The target was a Nudix hydrolase domain-containing protein from the Terrabacteria group, and its sequence may represent a single domain: MSDEVEAVEATPSEEPFLESSGGVVYREKNGVMQVAVVQTQRGAWVLPKGAVEREEDPEAAAIREILEETGIEGEVEEDLGKIRYEVRPDLWTGFVPKVVHQYLLRTTGGNIRPDPSEHVEARWIPVADAVRLLHHANERTVMLRAEEILNRKGPEDSGE

The starting design was a minibinder of 63 residues: QKPTPEEAVMALEASEEFTDLTDEPVKRLYKGMFTPEQSAELLALFKKKRAARLARKRGLRGR

Co-folded model of the target and the binder:
């Protein structure tokens, strides 16, 4: 066991302190690309996400968290990148780095519903509406990336 | 000013970050702030709160 392995595990300044995963699960319905969004207890619309568990792959975490929070089964199609920012979990600690892995998932099953322990609602909405609806600017940026990908699929593939 | 372990866990539970916290980040977050006894209390309280939330989220009670 080398010191280099321990340094990687020992949280170098570039390693995330908090690591979460989630993303944009989509479907096409009646020619419209729709994405799943959830509403917090405080009324904010956000993307589904949650902690990457010990030894869990971030893609697996995204699939699991989306299923748990929305009821939707999905498969990862694209990496939408990472949101990196600092958070201060409480007033007694400093700011710590956080990363959220973001993926684009194609729906493979399930029926949308919220996890009521965390959210008051979950909805399918058109991707363009999600870009405007999402509360956090960084999630809106992720949704813009998803929209670009989905627009290439929808308009070109519609036969319309 | 330093919190008690209970005050710290209550603040974490109220934060937007709570669903993104697991045991190891919580240990690291307060490293050096608490005595060993206080750190054990903090982690036990956190684990209890997290387990209750996960049980509701995952429906573990109603298999």
């Amino acid at each position: 066991m080398s010191d280099e392995v321990e340094a990687v595990e020992a949280t170098p300044s570039e390693e995330p302190f908090l690591e979460s995963s989630g993303g944009v699960v989509y479907r096409e319905k009646n020619g419209v690309m729709q994405v799943a969004v959830v509403q917090t207890q405080r009324g904010a619309w956000v993307l589904p996400k949650g902690a990457v568990e010990r030894e869990e792959d971030p893609e697996a975490a995204a699939i699991r968290e989306i299923l748990e929070e929305t009821g939707i089964e999905g498969e990862v199609e694209e990496d939408l990148g990472k949101i990196r920012y600092e958070v201060r979990p409480d007033l007694w600690t400093g700011f710590v780095p956080k990363v959220v892995h973001q993926y684009l998932l194609r729906t493979t099953g399930g029926n949308i519903r919220p996890d009521p322990s965390e959210h008051v609602e979950a909805r399918w909405i058109p991707v363009a509406d999600a870009v405007r609806l999402l509360h956090h600017a960084n999630e809106r940026t992720v949704m813009l990336r998803a929209e670009e990908i989905l627009n290439r699929k929808g308009p070109e593939d519609s036969g319309e | 000013q330093k919190p008690t372990p209970e005050e710290a866990v209550m603040a974490l539970e109220a934060s937007e970050e709570f669903t993104d916290l697991t045991d190891e980040p919580v240990k690291r977050l307060y490293k050096g702030m608490f005595t060993p006894e206080q750190s054990a209390e903090l982690l036990a309280l956190f684990k209890k709160k997290r387990a209750a939330r996960l049980a509701r989220k995952r429906g573990l009670r109603g298999r």

The target site included an acidic patch (Glu65, Glu68, Glu69, Glu118), the basic Lys49 and Lys98, and a largely nonpolar surface (Phe17, Leu18, Pro89, Trp92). All structures and changes in binding were predicted, not measured. Each round made substitutions in the incumbent, the best design up to that point.

## Round 1: Pro25Val and Lys57His

The likely effect of Pro25Val with Lys57His was much weaker binding. Binder Pro25 had rested against target Phe17 and Leu18, while Lys57, in the binder's third helix, had formed salt bridges across the acidic patch. The variant could not be placed reliably, so its contacts offered no explanation.

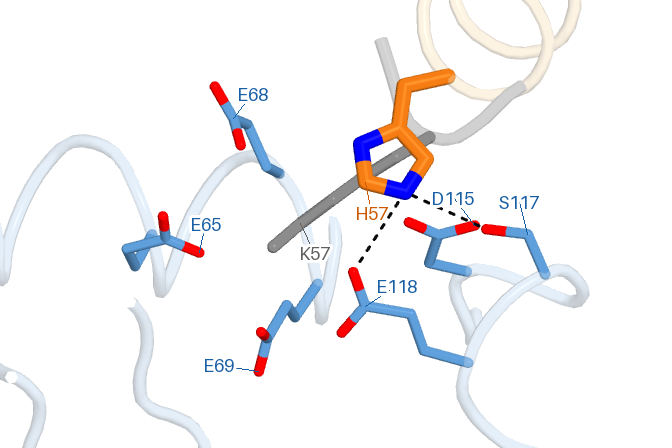
Lys57His near target Glu65, Glu68, Glu69 and Glu118, with the old side chain gray, the new one orange and target residues blue. The close-ups each come from a single predicted structure, whose polar contacts are dashed; the description keeps to bonds found in a majority of the models.

## Round 2: Glu16Arg and Arg58Thr

Glu16Arg with Arg58Thr seemed to hurt predicted binding. The new arginine lay near the like charge of target Arg42, and the threonine gave up salt bridges to target Glu53 and Glu68. Either electrostatic change could have been responsible.

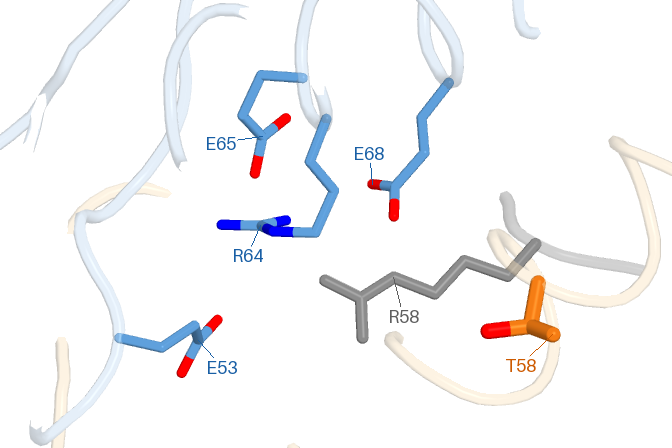
Arg58Thr beside target Glu53, Arg64 and Glu68.

## Round 3: Tyr30Lys

With Tyr30Lys, modelled binding deteriorated sharply relative to the incumbent. The tyrosine, in the binder's second helix, had hydrogen-bonded to target Asp90 and lain against Thr93. No dependable bound arrangement emerged, suggesting that a flexible cation could not replace the phenolic ring, even beside an aspartate.

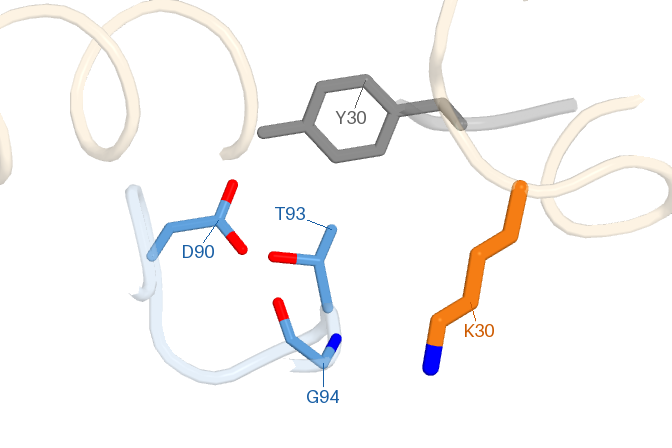
Tyr30Lys, overlaid on the earlier pose, beside target Asp90 and Thr93.

## Round 4: Lys57His

The Lys57His mutant was expected to bind less avidly than the incumbent. Histidine hydrogen-bonded to target Asp115 and Ser117 but lost the salt bridges to the acidic patch. A shorter, mostly neutral side chain probably suited these clustered carboxylates less well than lysine.

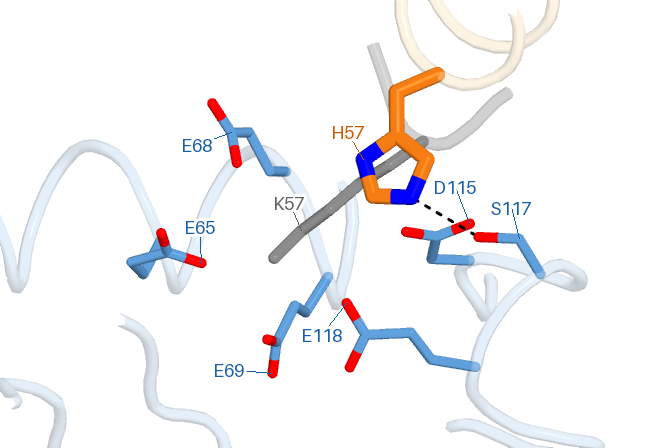
Lys57His among target Glu68, Asp115, Ser117 and Glu118.

## Round 5: Arg53His

The predicted effect of Arg53His was stronger binding, and it was carried forward. Arginine, in the binder's third helix, had hydrogen-bonded to the backbone of target Ser117. Histidine instead lay against target Ser117 and Glu118 and hydrogen-bonded to the latter, so the compact ring may have fitted more closely. Elsewhere, binder Leu29 gained contact with target Val96.

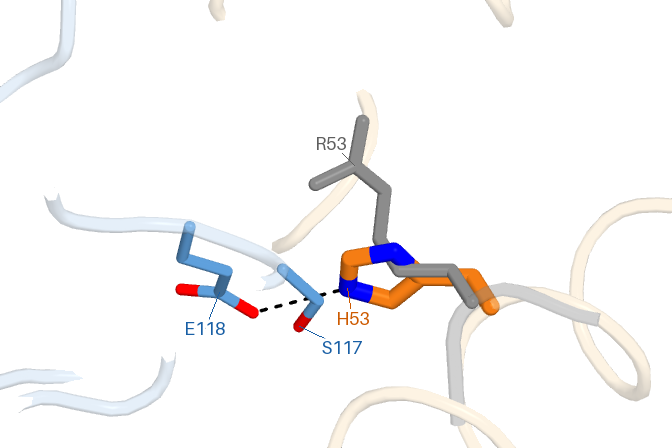
Arg53His beside target Ser117 and Glu118.

## Round 6: Asp20Phe

Asp20Phe appeared to impair computed binding. From a binder loop, the aspartate had hydrogen-bonded to target Ser20 and formed salt bridges with Lys49 and Lys98. Phenylalanine lay against those lysines and target Gly50, but packing apparently did not compensate for the lost polar interactions.

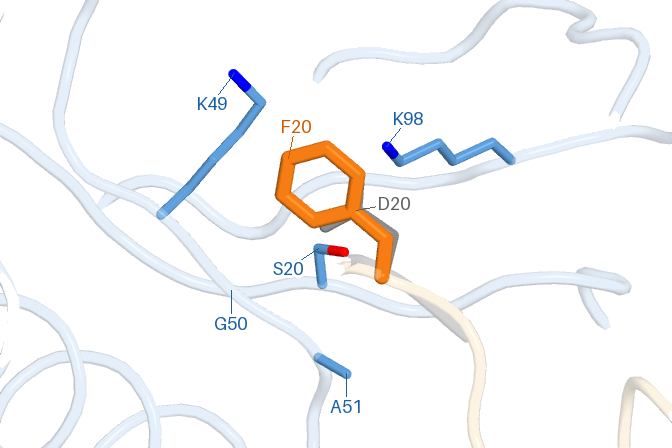
Asp20Phe beside target Ser20, Lys49 and Lys98.

## Round 7: Leu12Arg and Arg50Tyr

Predicted binding fell steeply with Leu12Arg and Arg50Tyr. Binder Leu12 had contacted target Pro89, and binder Arg50 had paired with target Glu53. Adding charge at a nonpolar contact and removing it from a salt bridge were both plausible costs, but there was no trustworthy complex to inspect.

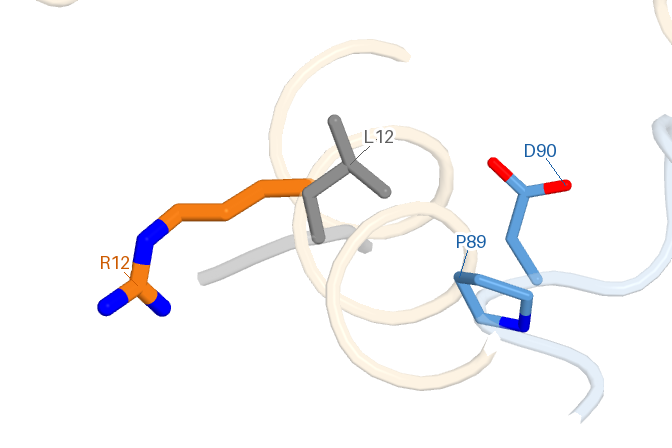
Leu12Arg, overlaid on the earlier pose, near target Pro89 and Asp90.

## Round 8: Ala11Val and Tyr30Phe

The mutant carrying Ala11Val and Tyr30Phe was expected to bind far less avidly than the incumbent. Valine added bulk where alanine had met target Trp92, and phenylalanine lacked the hydroxyl that had bonded to target Asp90. The binder's placement was uncertain, and neither substitution could be singled out.

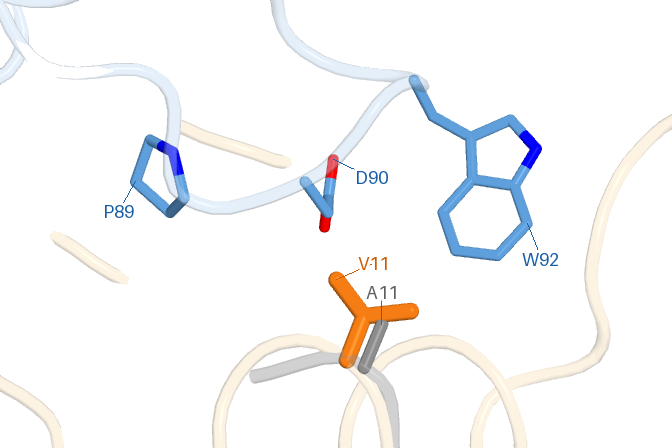
Ala11Val, overlaid on the earlier pose, near target Pro89, Asp90 and Trp92.

## Round 9: Leu29Ile and Met33Lys

Leu29Ile with Met33Lys was predicted to strengthen binding, and both entered the incumbent. Isoleucine kept contact with target Thr93 and Val96 while exchanging Pro89 for Pro16. Lysine retained methionine's contact with target Trp92 and added Thr93, plausibly through its long aliphatic stem. Target Trp92 also gained binder Lys2 and Tyr30 as neighbours and lost binder Ala11, so the benefit may have reflected broader repacking.

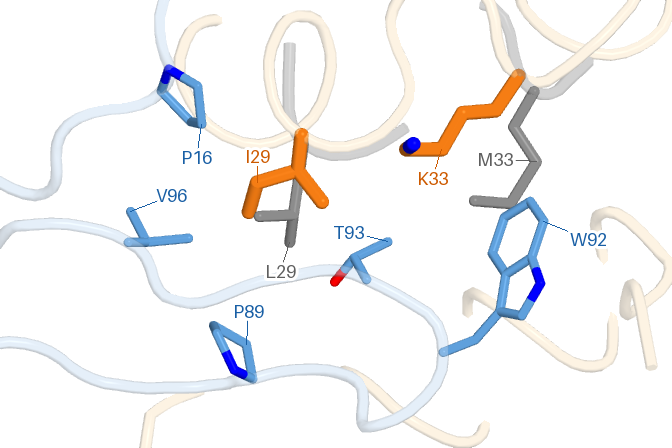
Leu29Ile and Met33Lys among target Pro16, Trp92, Thr93 and Val96.

## Round 10: Glu17Ala and Asp20Glu

Glu17Ala with Asp20Glu seemed to hurt modelled binding severely. The longer binder Glu20 preserved the bonds to target Ser20, Lys49 and Lys98. Binder Ala17, however, lost a salt bridge to target Lys98 and most contact with Val87 and Pro89, making it the likelier, though unproven, cause.

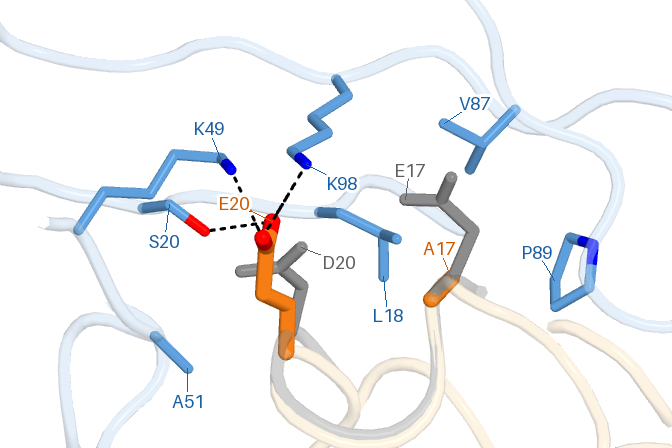
Glu17Ala and Asp20Glu near target Lys49, Val87 and Lys98.

## Round 11: Ala11Gly and Ile29Pro

With Ala11Gly and Ile29Pro, computed binding deteriorated greatly. Binder Ala11 had only grazed the target, whereas binder Ile29 had sat against target Pro16, Thr93 and Val96. No reliable complex was obtained. Both positions were helical, and glycine and proline tend to destabilize helices, so the fold may have suffered.

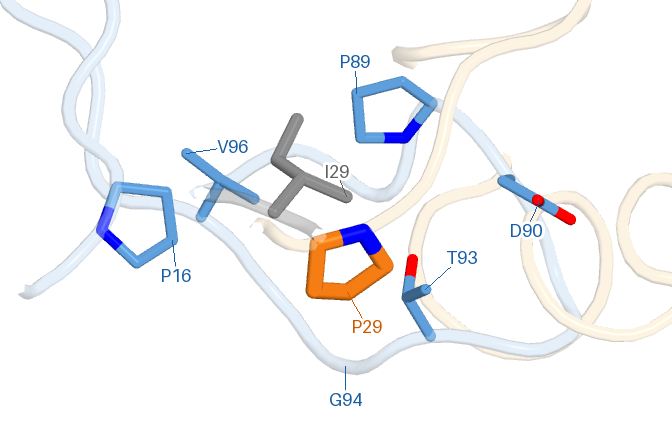
Ile29Pro, overlaid on the earlier pose, near target Pro16, Thr93 and Val96.

## Round 12: Leu12Ala and Lys31Glu

The mutant with Leu12Ala and Lys31Glu was expected to bind much less avidly. Alanine scarcely reached target Pro89, which leucine had covered, while binder position 31 made little contact before or after. The salt bridge from binder Asp20 to target Lys49 also disappeared, suggesting that lost bulk or reversed charge had shifted the wider interface.

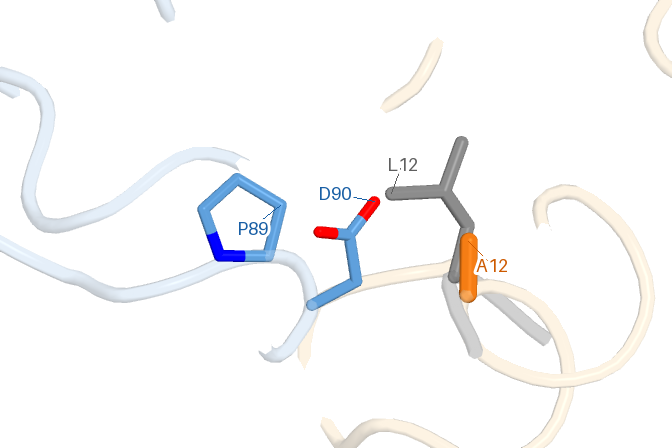
Leu12Ala near target Pro89 and Asp90.

## Round 13: Pro25Ser and Arg28Lys

The computed effect of Pro25Ser with Arg28Lys was stronger binding, and the pair was retained. Serine replaced proline's nonpolar contacts with a hydrogen bond to the backbone of target Phe17. Where arginine had simply leaned on target Glu15 and Pro16, lysine formed a salt bridge with the former, bonded to the backbone of the latter and touched target Phe17. Together they probably matched this loop's polar groups better.

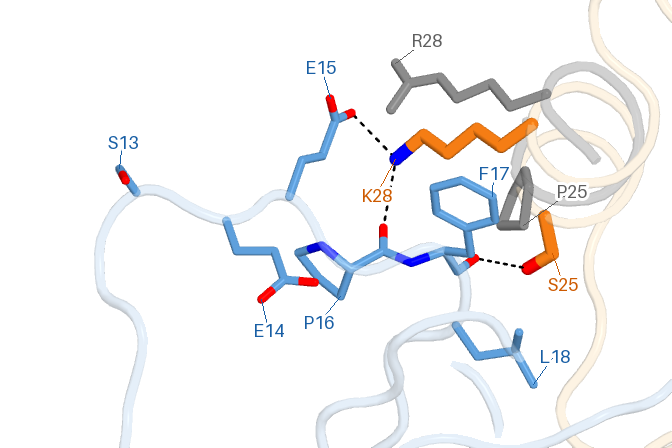
Pro25Ser and Arg28Lys along target Glu15, Pro16, Phe17 and Leu18.

## Round 14: Lys2Gln

Lys2Gln seemed not to matter for predicted binding and was not kept. Both side chains rested on target Trp92, suggesting that this contact did not require a charge.

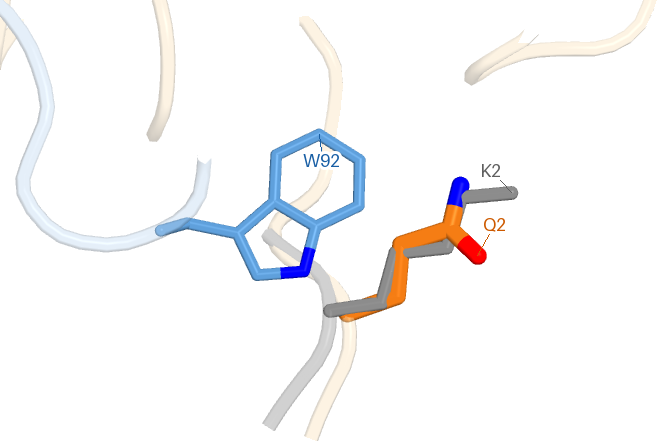
Lys2Gln beside target Trp92.

## Round 15: Tyr30Phe and Arg58Ala

Relative to the incumbent, modelled binding declined steeply with Tyr30Phe and Arg58Ala. Phenylalanine still met target Thr93 but lost Trp92 and the hydrogen bond to Asp90. Alanine forfeited the salt bridges to target Glu53 and Glu68. Both losses echoed earlier rounds, although their shares could not be separated.

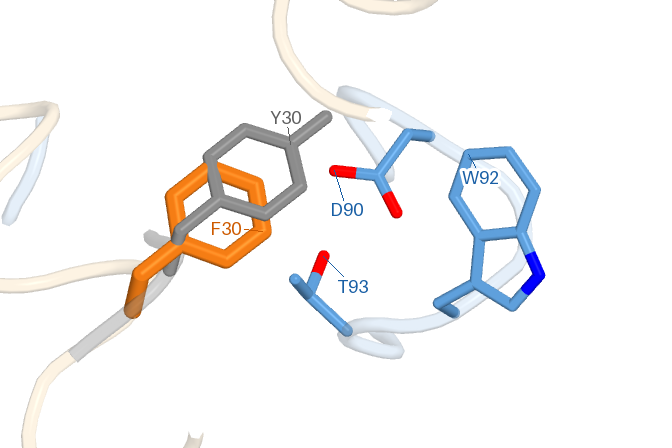
Tyr30Phe beside target Asp90, Trp92 and Thr93.

## Round 16: Leu12Val and Arg56Lys

The mutant with Leu12Val and Arg56Lys was expected to bind about as well as the incumbent, which stayed in place. Valine, unlike alanine earlier, maintained contact with target Pro89. Arginine and lysine alike only brushed target Ser117.

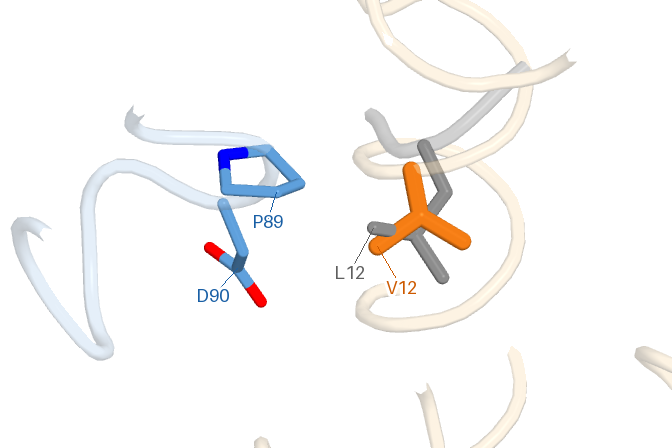
Leu12Val near target Pro89 and Asp90.

## Round 17: Glu17Arg and Glu24Asn

The predicted effect of Glu17Arg with Glu24Asn was much weaker binding. Arginine gained a hydrogen bond to the backbone of target Arg88 but lost the salt bridge to Lys98 and contact with Pro89. Binder Glu24 had been peripheral, and asparagine made no lasting contact, so the charge reversal was the more plausible cause, though it was not tested alone.

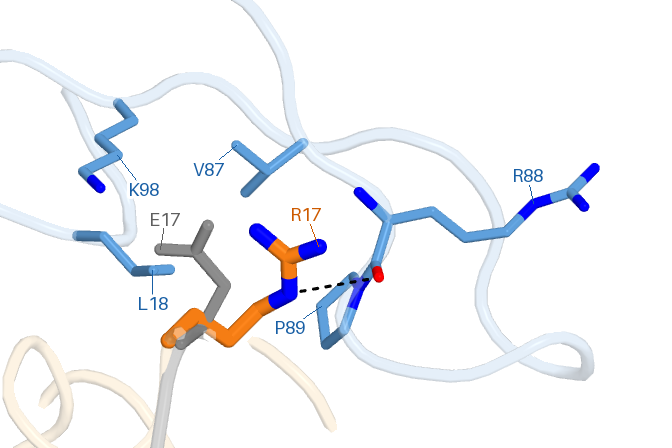
Glu17Arg near target Val87, Arg88 and Lys98.

## The resulting design

The best design was that of round 13, combining Pro25Ser, Arg28Lys, Leu29Ile, Met33Lys and Arg53His, and it was predicted to bind far better than the start: QKPTPEEAVMALEASEEFTDLTDESVKKIYKGKFTPEQSAELLALFKKKRAAHLARKRGLRGR

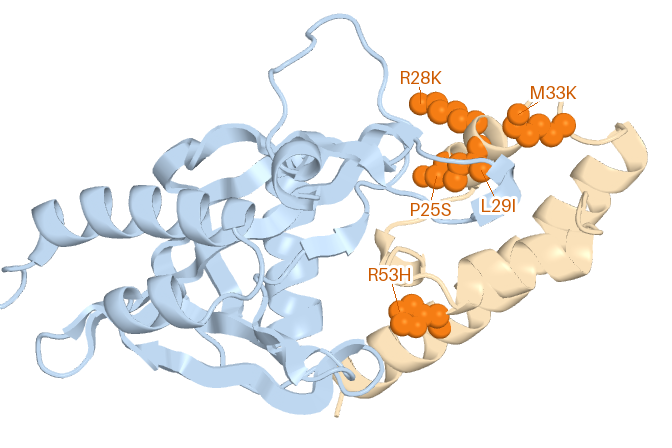
The final complex, with the target pale blue, the binder pale orange and side chains that differ from the start as orange spheres.

The predictions favored complementary charges: binder Lys57 at the acidic patch, probably supported by Arg58, and acidic binder residues at 17 and 20 facing the target lysines. Around target Pro89 to Val96, they favored a binder with leucine or valine at 12, tyrosine at 30, and isoleucine at 29 together with lysine at 33. Binder His53 suited target Ser117 and Glu118, while binder Ser25 and Lys28 jointly suited the target loop from Glu15 to Phe17. Binder positions 2 and 56 tolerated the mild changes tried. Although much of the evidence came from paired substitutions, the predictions argued against removing or reversing the salt-bridging charges, losing the tyrosine hydroxyl, shrinking position 12 to alanine, or introducing glycine and proline into the helices.